# Substitutions in a nanobody designed against a Bacillus ArpU family transcriptional regulator

Target, the ArpU family regulator: MEQLAFFPEIDDKTQKRIEKEVIKVLKEYRALKIRMENQQENKLEGISLFPEIRDTRKISDMKFKQIDKALTYCLDENESEIIKKKYLSNKRLKDEVIYEEIGLYKNAYYAKKRTALRSIATSLGMI

Starting binder, a 125-residue nanobody (VHH): DVQLVESGGGLVQPGGSLRLSCAASGFTINDYNMGWFRQAPGKEREFIGAIFARSSRTYYAISERGRFTISRDNSKNTLYLQMNSLRPEDTAVYYCAATQYGIFFIESGSMYKYWGQGTLVTVSS

The site was a mostly helical surface of the target, formed by one stretch from Tyr29 to Leu44 and another from Phe64 to Leu88, with Leu75 and Asp76 in a loop. Residues are numbered sequentially along each chain, without an antibody numbering scheme.

In the starting complex, binder CDR2 met the target near that loop. Its Phe52 rested on target Thr72, the backbone of its Ala53 hydrogen bonded to target Tyr73, and its Arg57 bonded to the target backbone. CDR3 covered the rest of the site, with Tyr101, Ile103, Phe104, Phe105 and Met111 supplying side-chain packing, and Gly102, Ile103 and Ser110 supplying backbone hydrogen bonds.

All structures and binding changes came from a model's predictions of each variant's interface, and none was measured. Each mutant was built on, and compared with, the best design at that point, called the parent sequence.

## Arg57Ser

The predicted effect of Arg57Ser in CDR2 was negative. In the parent sequence, binder Arg57 hydrogen bonded to the backbone of target Thr72 and Leu75, whereas the serine mutant could not be placed on the target with confidence. Arginine carries several donors on a long side chain, which suits backbone carbonyls exposed where a helix gives way to a loop. Serine was probably too short to reach them.

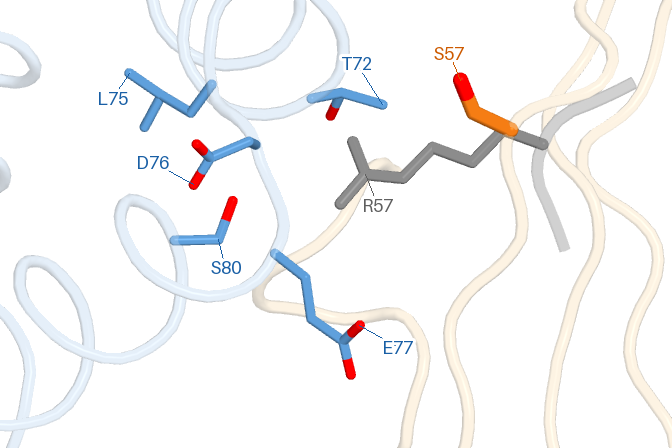
Binder Arg57Ser beside target Thr72, Leu75, Asp76, Glu77 and Ser80, with the old side chain in gray, the new one in orange and target residues in blue. These views use one predicted model apiece and draw its polar contacts as dashes; the discussion ignores those that don't recur across predictions.

## Phe104Glu

Phe104Glu in CDR3 was predicted to be strongly deleterious. The phenylalanine had lain against target Leu71, Ser80, Lys84 and Leu88, and with glutamate no reliable complex emerged. Two leucines and the hydrocarbon stem of a lysine make a largely nonpolar patch. Burying a carboxylate there likely cost more than the nearby lysine charge could repay.

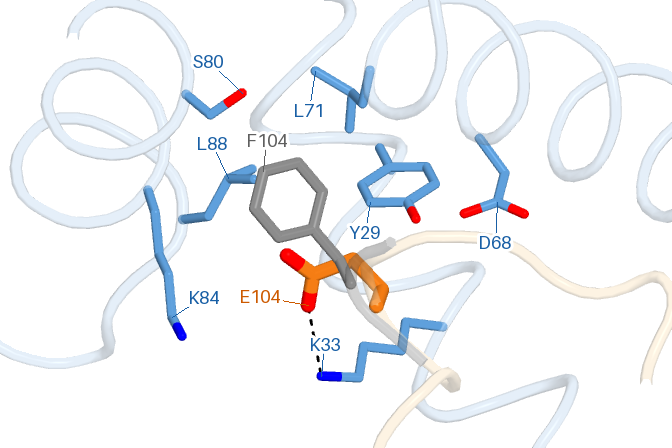
Binder Phe104Glu among target residues including Leu71, Ser80, Lys84 and Leu88.

## Ile103Leu + Phe104Tyr

The CDR3 double mutant Ile103Leu + Phe104Tyr was a better predicted binder and became the parent sequence. Binder Leu103 behaved as isoleucine had, touching target Thr72 and bonding to it through the binder backbone. Binder Tyr104 kept the ring contacts with target Leu71, Lys84 and Leu88, added one with Tyr29, and hydrogen bonded to the backbone of Ser80. In CDR2, Ser55 also came into contact with target Tyr73.

Tyrosine offered a plausible explanation, since it preserved the aromatic surface and added a hydroxyl with a partner to bond to. Neither substitution was tested alone, however, so the gain belonged to the pair.

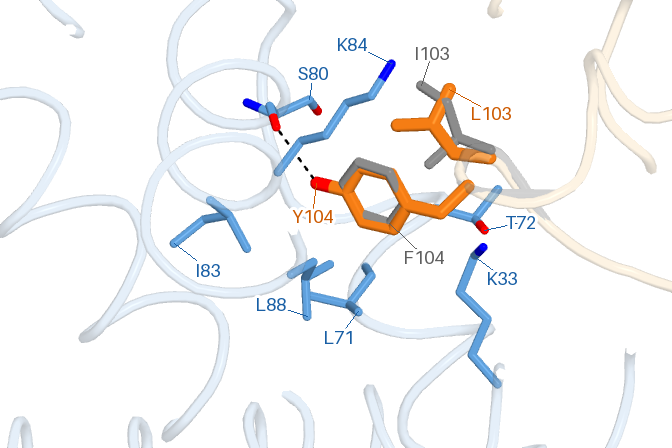
Binder Ile103Leu + Phe104Tyr with target residues including Leu71, Thr72, Ser80, Lys84 and Leu88.

## Arg57His + Leu103Arg

Arg57His + Leu103Arg was expected to reduce affinity greatly. In the new parent sequence, binder Arg57 bonded to target Ser80 as well as the backbone of Thr72 and Leu75, while binder Leu103 sat against target Thr72. The mutant had no dependable bound arrangement. Histidine lacks the reach of arginine, and an arginine at 103 put a long, charged group in place of a compact nonpolar one. Either change could have been responsible.

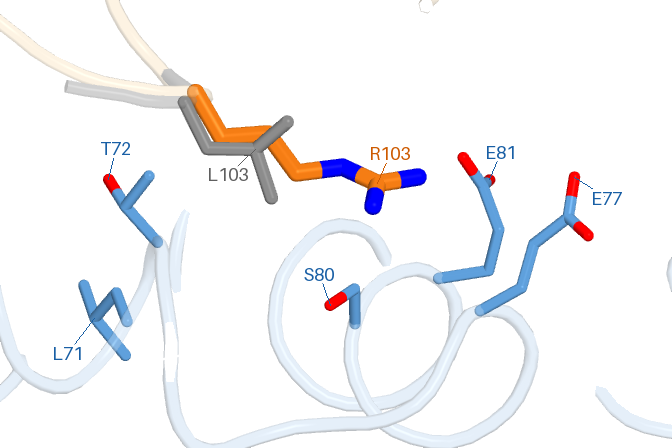
The binder's Leu103Arg substitution near target Leu71, Thr72, Glu77, Ser80 and Glu81.

## Arg57His + Phe105Trp

With Arg57His + Phe105Trp, the nanobody was predicted to bind far worse. Binder Phe105 had nestled among target Lys33, Met36, Glu37 and Phe64, and the mutant's position on the target was too uncertain to assign contacts. The larger indole may have crowded that space. Yet this mutant also gave up the hydrogen-bonding arginine at 57, so it did not establish how tryptophan alone would fare.

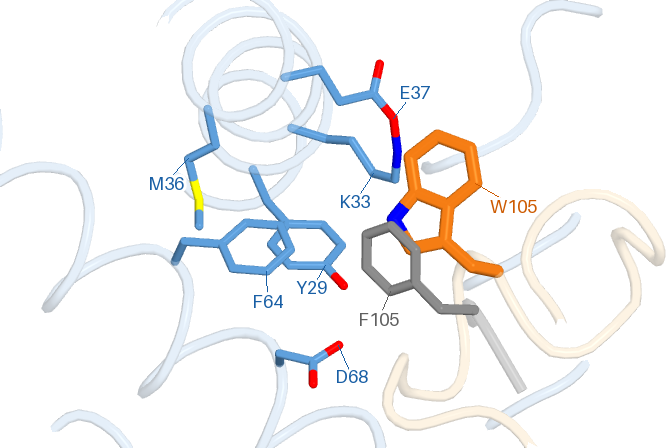
The binder's Phe105Trp substitution among target residues including Lys33, Met36, Glu37 and Phe64.

## Arg57Glu

Arg57Glu on its own had a large negative predicted effect. The arginine's bonds to target Thr72, Leu75 and Ser80 gave way to a complex that could not be modelled confidently. A carboxylate cannot donate hydrogen bonds to backbone carbonyls, and the nearby target Asp76 and Glu77 would be expected to repel it. Together with the serine result, this suggested that position 57 needed a long, positively charged donor.

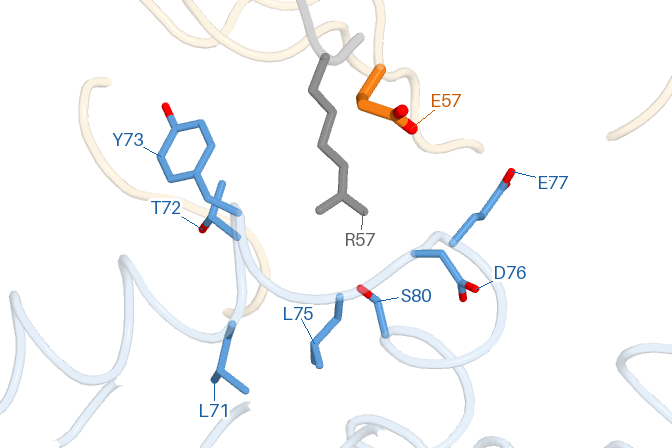
Binder Arg57Glu facing target residues including Thr72, Leu75, Asp76, Glu77 and Ser80.

## Phe52Ile

Phe52Ile in CDR2 was predicted to be about neutral and was not carried forward. The phenylalanine had touched target Thr72 and Tyr73, while isoleucine reached only Tyr73. Binder Ser55 also lost its contact with target Tyr73, and binder Arg57 its bond to the target Thr72 backbone. The contacts did not explain why these losses cost so little, although a smaller hydrophobic group against Tyr73 may have been sufficient.

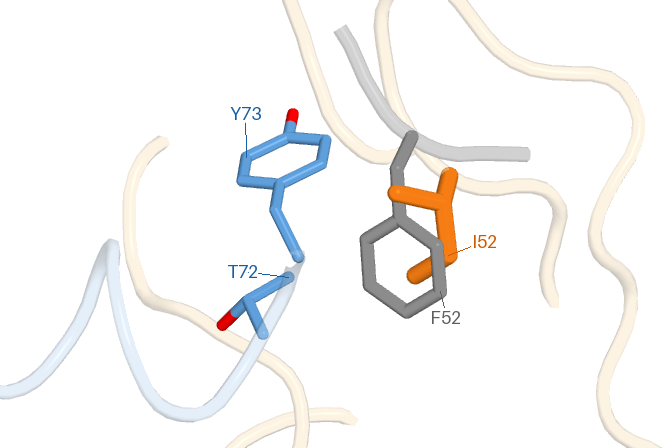
Binder Phe52Ile next to target Thr72 and Tyr73.

## Lys113Asp

Lys113Asp, late in CDR3, was expected to enhance affinity, and it joined the parent sequence. The lysine had made no consistent contact with the target, and the aspartate only grazed target Gln40, so direct contacts accounted for little of the gain. An electrostatic cause was possible: target Lys43 lay about one helical turn beyond Gln40, and a negative charge should suit that neighborhood better than a positive one.

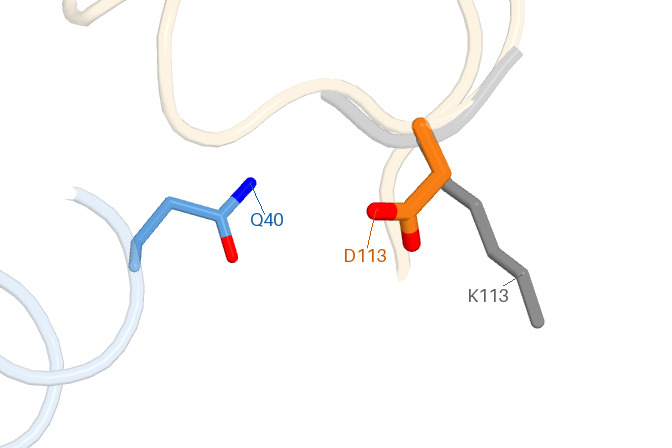
Binder Lys113Asp and target Gln40.

## Phe105Tyr

Phe105Tyr gave a much poorer predicted binder. The tyrosine ring still met target Lys33, Glu37 and Phe64, but the contact with Met36 disappeared, as did the hydrogen bond from the binder Ser110 backbone to target Gln40. The extra hydroxyl may have been hard to accommodate, displacing the ring and the adjoining part of CDR3. The same exchange had been part of a favorable mutant at position 104, so neighboring phenylalanines could not be assumed to share preferences.

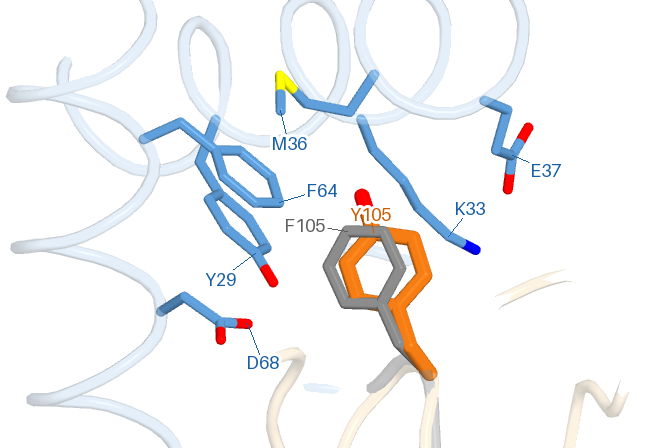
Binder Phe105Tyr surrounded by target Tyr29, Lys33, Met36, Glu37, Phe64 and Asp68.

## Phe52Trp + Phe105Leu

The predicted effect of Phe52Trp + Phe105Leu was strongly negative. Binder Trp52 retained the contacts with target Thr72 and Tyr73, while binder Leu105 kept target Lys33, Glu37 and Phe64 but missed Met36. Elsewhere, binder Tyr59 gained a hydrogen bond to target Lys84, and binder Arg57 lost its bond to target Ser80. The missing Met36 contact echoed the tyrosine mutant and suggested that leucine filled the space less well than a phenyl ring, though a cost from Trp52 could not be excluded.

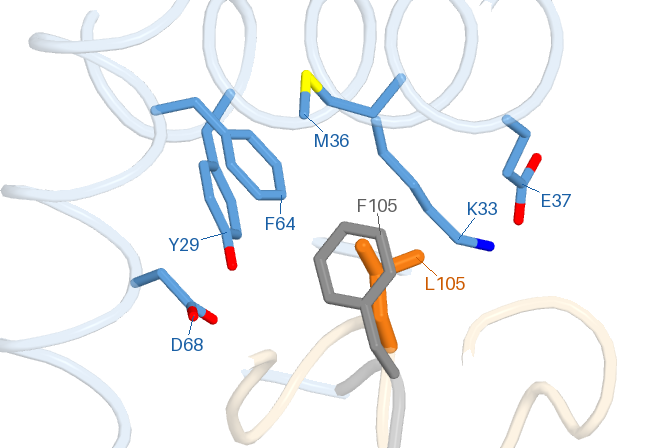
The binder's Phe105Leu substitution with target residues including Lys33, Met36, Glu37 and Phe64.

## Tyr104Glu + Ser110Gly

Tyr104Glu + Ser110Gly was predicted to be highly deleterious. Binder Tyr104 had covered target Tyr29, Leu71, Lys84 and Leu88, and the binder Ser110 backbone had bonded to target Gln40. No trustworthy placement was found for the mutant. Glycine can still make a backbone bond, although it may have loosened the loop. Glutamate at 104 had already been very damaging by itself in the starting design and was the likelier cause.

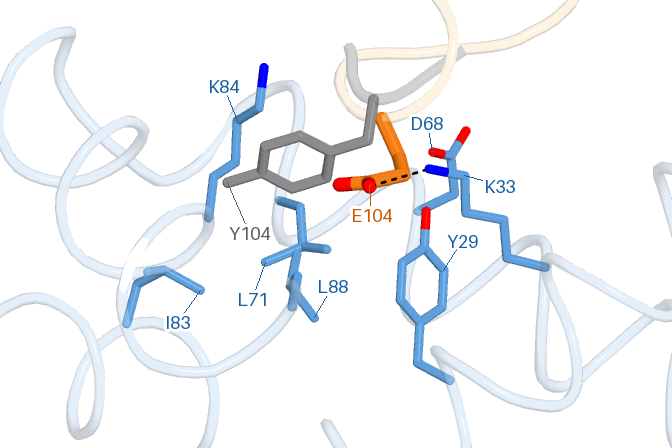
The binder's Tyr104Glu substitution near target residues including Tyr29, Leu71, Ile83, Lys84 and Leu88.

## Tyr104His

The Tyr104His mutant was predicted to bind worse. Histidine held on to target Leu71, Lys84 and Leu88, but lost the contact with Tyr29 and the hydrogen bond to the Ser80 backbone. Its smaller, more polar ring apparently did only part of the job of tyrosine. The penalty was milder than in the glutamate mutants, consistent with a patch that favored a broad, uncharged ring.

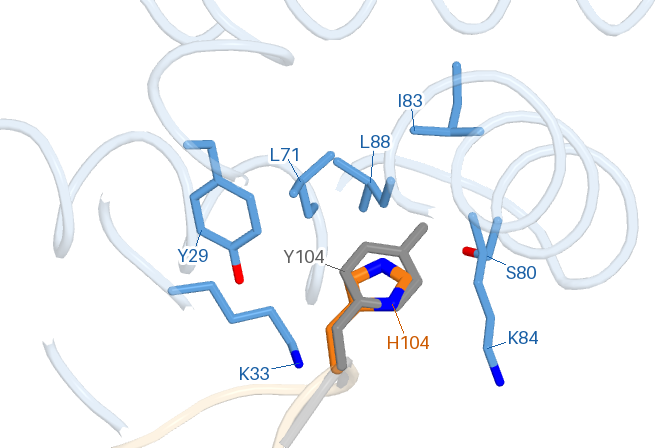
Binder Tyr104His among target residues including Tyr29, Leu71, Ser80, Lys84 and Leu88.

## Tyr59Val

Tyr59Val in CDR2 left predicted binding essentially unchanged, and the parent sequence kept its tyrosine. That side chain had only brushed target Lys84, and valine made no lasting contact. Position 59 seemed to lie at the margin of the interface, where an aromatic ring contributed little.

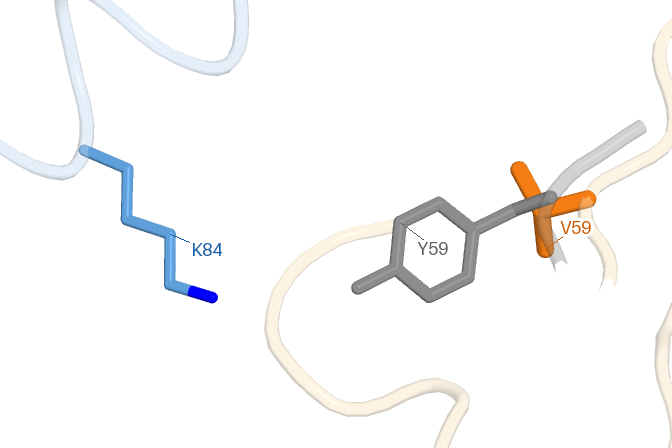
Binder Tyr59Val and target Lys84.

## Phe105Ser + Asp113Asn

A large drop in affinity was expected for Phe105Ser + Asp113Asn. In place of the phenyl ring's packing, binder Ser105 made only glancing contacts with target Tyr29, Lys33, Phe64 and Asp68. Binder Asn113 lost the light touch that aspartate had made on target Gln40.

Other contacts shifted too. Binder Tyr101 reached target Lys65, the binder Tyr104 backbone bonded to target Lys33, and binder Met111 traded target Gln40 for Met36. The backbone bonds from binder Ala53 and Ser110 to target Tyr73 and Gln40, respectively, were lost. CDR3 may have resettled around the gap left by the ring, though removing the charge at 113 could also have contributed.

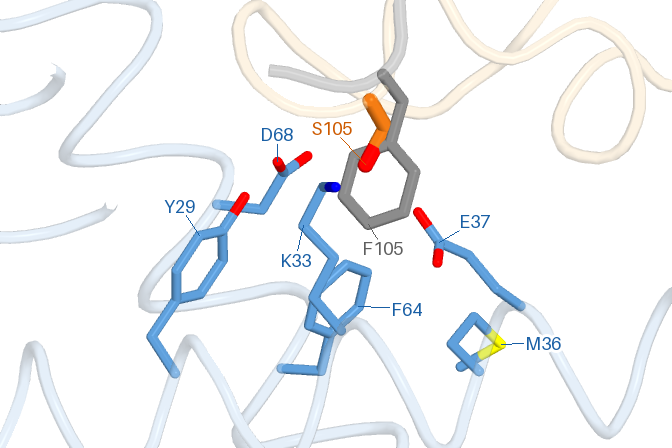
The binder's Phe105Ser substitution with target Tyr29, Lys33, Met36, Glu37, Phe64 and Asp68.

## Ser110Arg

Ser110Arg in CDR3 was predicted to be beneficial and was adopted into the parent sequence. Arginine made the same backbone hydrogen bond to target Gln40 as serine, with no new contact of its own. The difference appeared at binder Asp113, which now formed a salt bridge with target Lys43. The arginine may have acted indirectly, favoring a loop shape that presented the aspartate to the lysine.

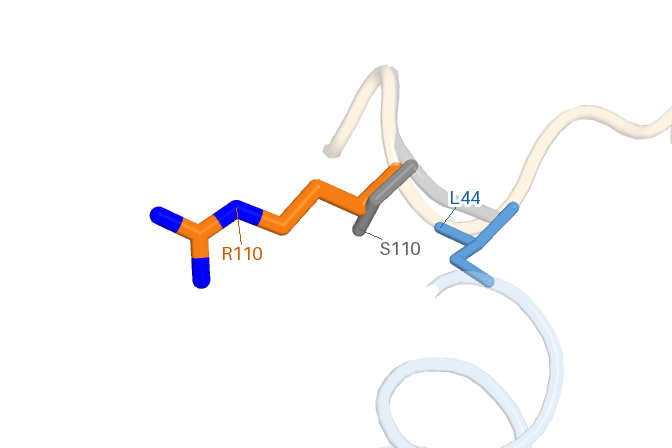
Binder Ser110Arg and target Leu44.

## Gly102Tyr + Leu103Tyr

Gly102Tyr + Leu103Tyr made the nanobody a far poorer predicted binder. In the parent sequence, the backbones of these two CDR3 residues bonded to target Asp68 and Thr72, respectively, but the mutant yielded no convincing bound structure. Such bonds require the loop to lie close against the helix. Two bulky rings probably prevented that approach, or the loop may have needed a conformation accessible mainly to glycine. The two substitutions were not separated.

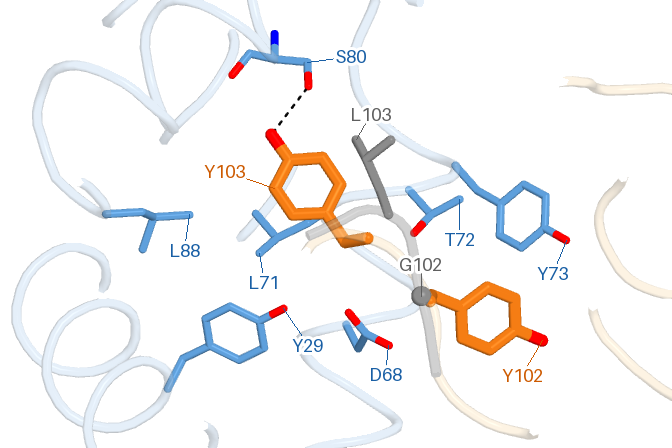
Binder Gly102Tyr + Leu103Tyr against target residues including Asp68, Leu71, Thr72 and Tyr73.

## Phe105Tyr on the Arg110 background

Tested again with Arg110 present, Phe105Tyr was expected to reduce affinity sharply. This time the tyrosine hydrogen bonded to the backbone of target Lys33 while contacting Lys33, Glu37 and Phe64. It again missed target Met36, and a salt bridge between binder framework Arg65 and target Glu77 was lost. The added hydrogen bond evidently did not compensate. The loss of Met36 on both backgrounds pointed to the fit of the unsubstituted ring as the important feature.

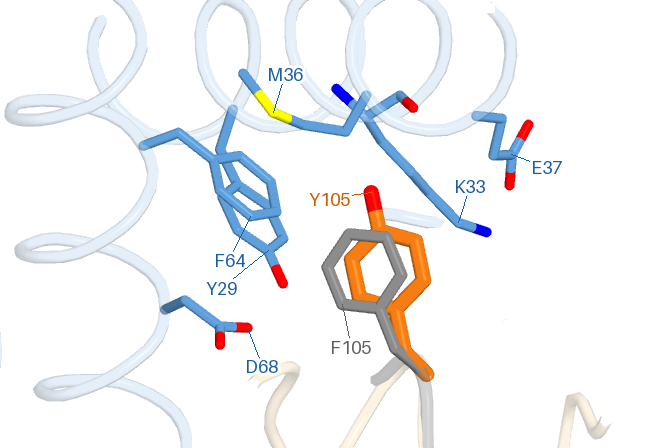
Binder Phe105Tyr on the Arg110 background, with target residues including Lys33, Met36, Glu37 and Phe64.

## Leu103Asn

For Leu103Asn, the predicted effect was large and negative. Leucine had rested on target Thr72 while its backbone bonded to the same residue, and the asparagine mutant could not be positioned reliably. The two side chains are similar in size, and either residue could in principle make the backbone bond. Polarity was therefore the likely problem, with a nonpolar side chain needed to cover the threonine methyl group and perhaps shelter that bond from water.

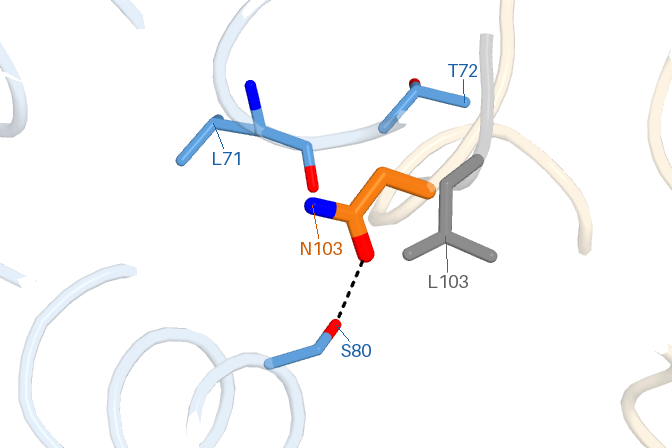
Binder Leu103Asn beside target Leu71, Thr72 and Ser80.

## Ile103Leu + Phe104Tyr + Ser110Arg + Lys113Asp

The best design overall carried these four CDR3 substitutions. It was predicted to bind far better than the starting nanobody, and its interface was modelled with moderate confidence.

Final sequence: DVQLVESGGGLVQPGGSLRLSCAASGFTINDYNMGWFRQAPGKEREFIGAIFARSSRTYYAISERGRFTISRDNSKNTLYLQMNSLRPEDTAVYYCAATQYGLYFIESGRMYDYWGQGTLVTVSS

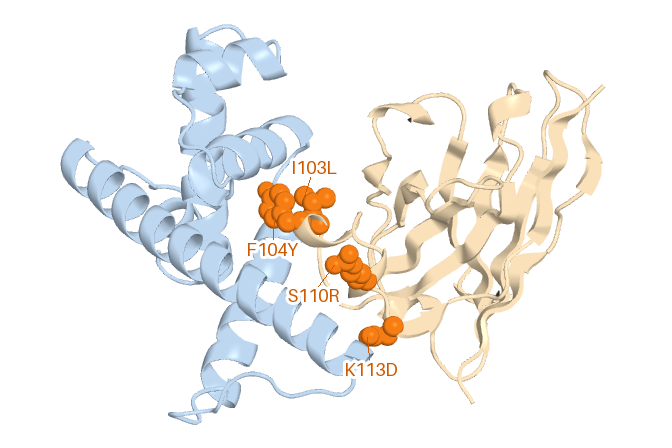
The whole final complex, with the target in pale blue, the binder in pale orange and the side chains that differ from the start as orange spheres.

## What the predictions favored against this target

The predictions placed the core of the interface at binder positions 103 to 105, supported by Arg57 in CDR2. They favored a branched nonpolar residue at 103, leucine or isoleucine, against target Thr72. At 104 they favored a large aromatic ring over target Leu71, Lys84 and Leu88, where tyrosine could also bond to the Ser80 backbone. At 105 they favored phenylalanine, in contact with target Met36 and Phe64. Every mutant that replaced it was predicted to bind far worse, although only tyrosine was tested alone. At 57 they favored arginine, probably for its reach to the target backbone at Thr72 and Leu75.

Toward the edge, predicted binding benefited from binder Asp113 and then Arg110, a combination in which the aspartate paired with target Lys43 and bonded to Gln40. Binder positions 52 and 59 accepted smaller hydrophobic residues without gain. The predictions argued against glutamate or histidine at 104, asparagine at 103, an added hydroxyl at 105, and a short or acidic residue at 57. On the weaker evidence of double mutants, they also favored keeping Gly102 and avoiding arginine or tyrosine at 103, where the binder backbone ran close to the target helix.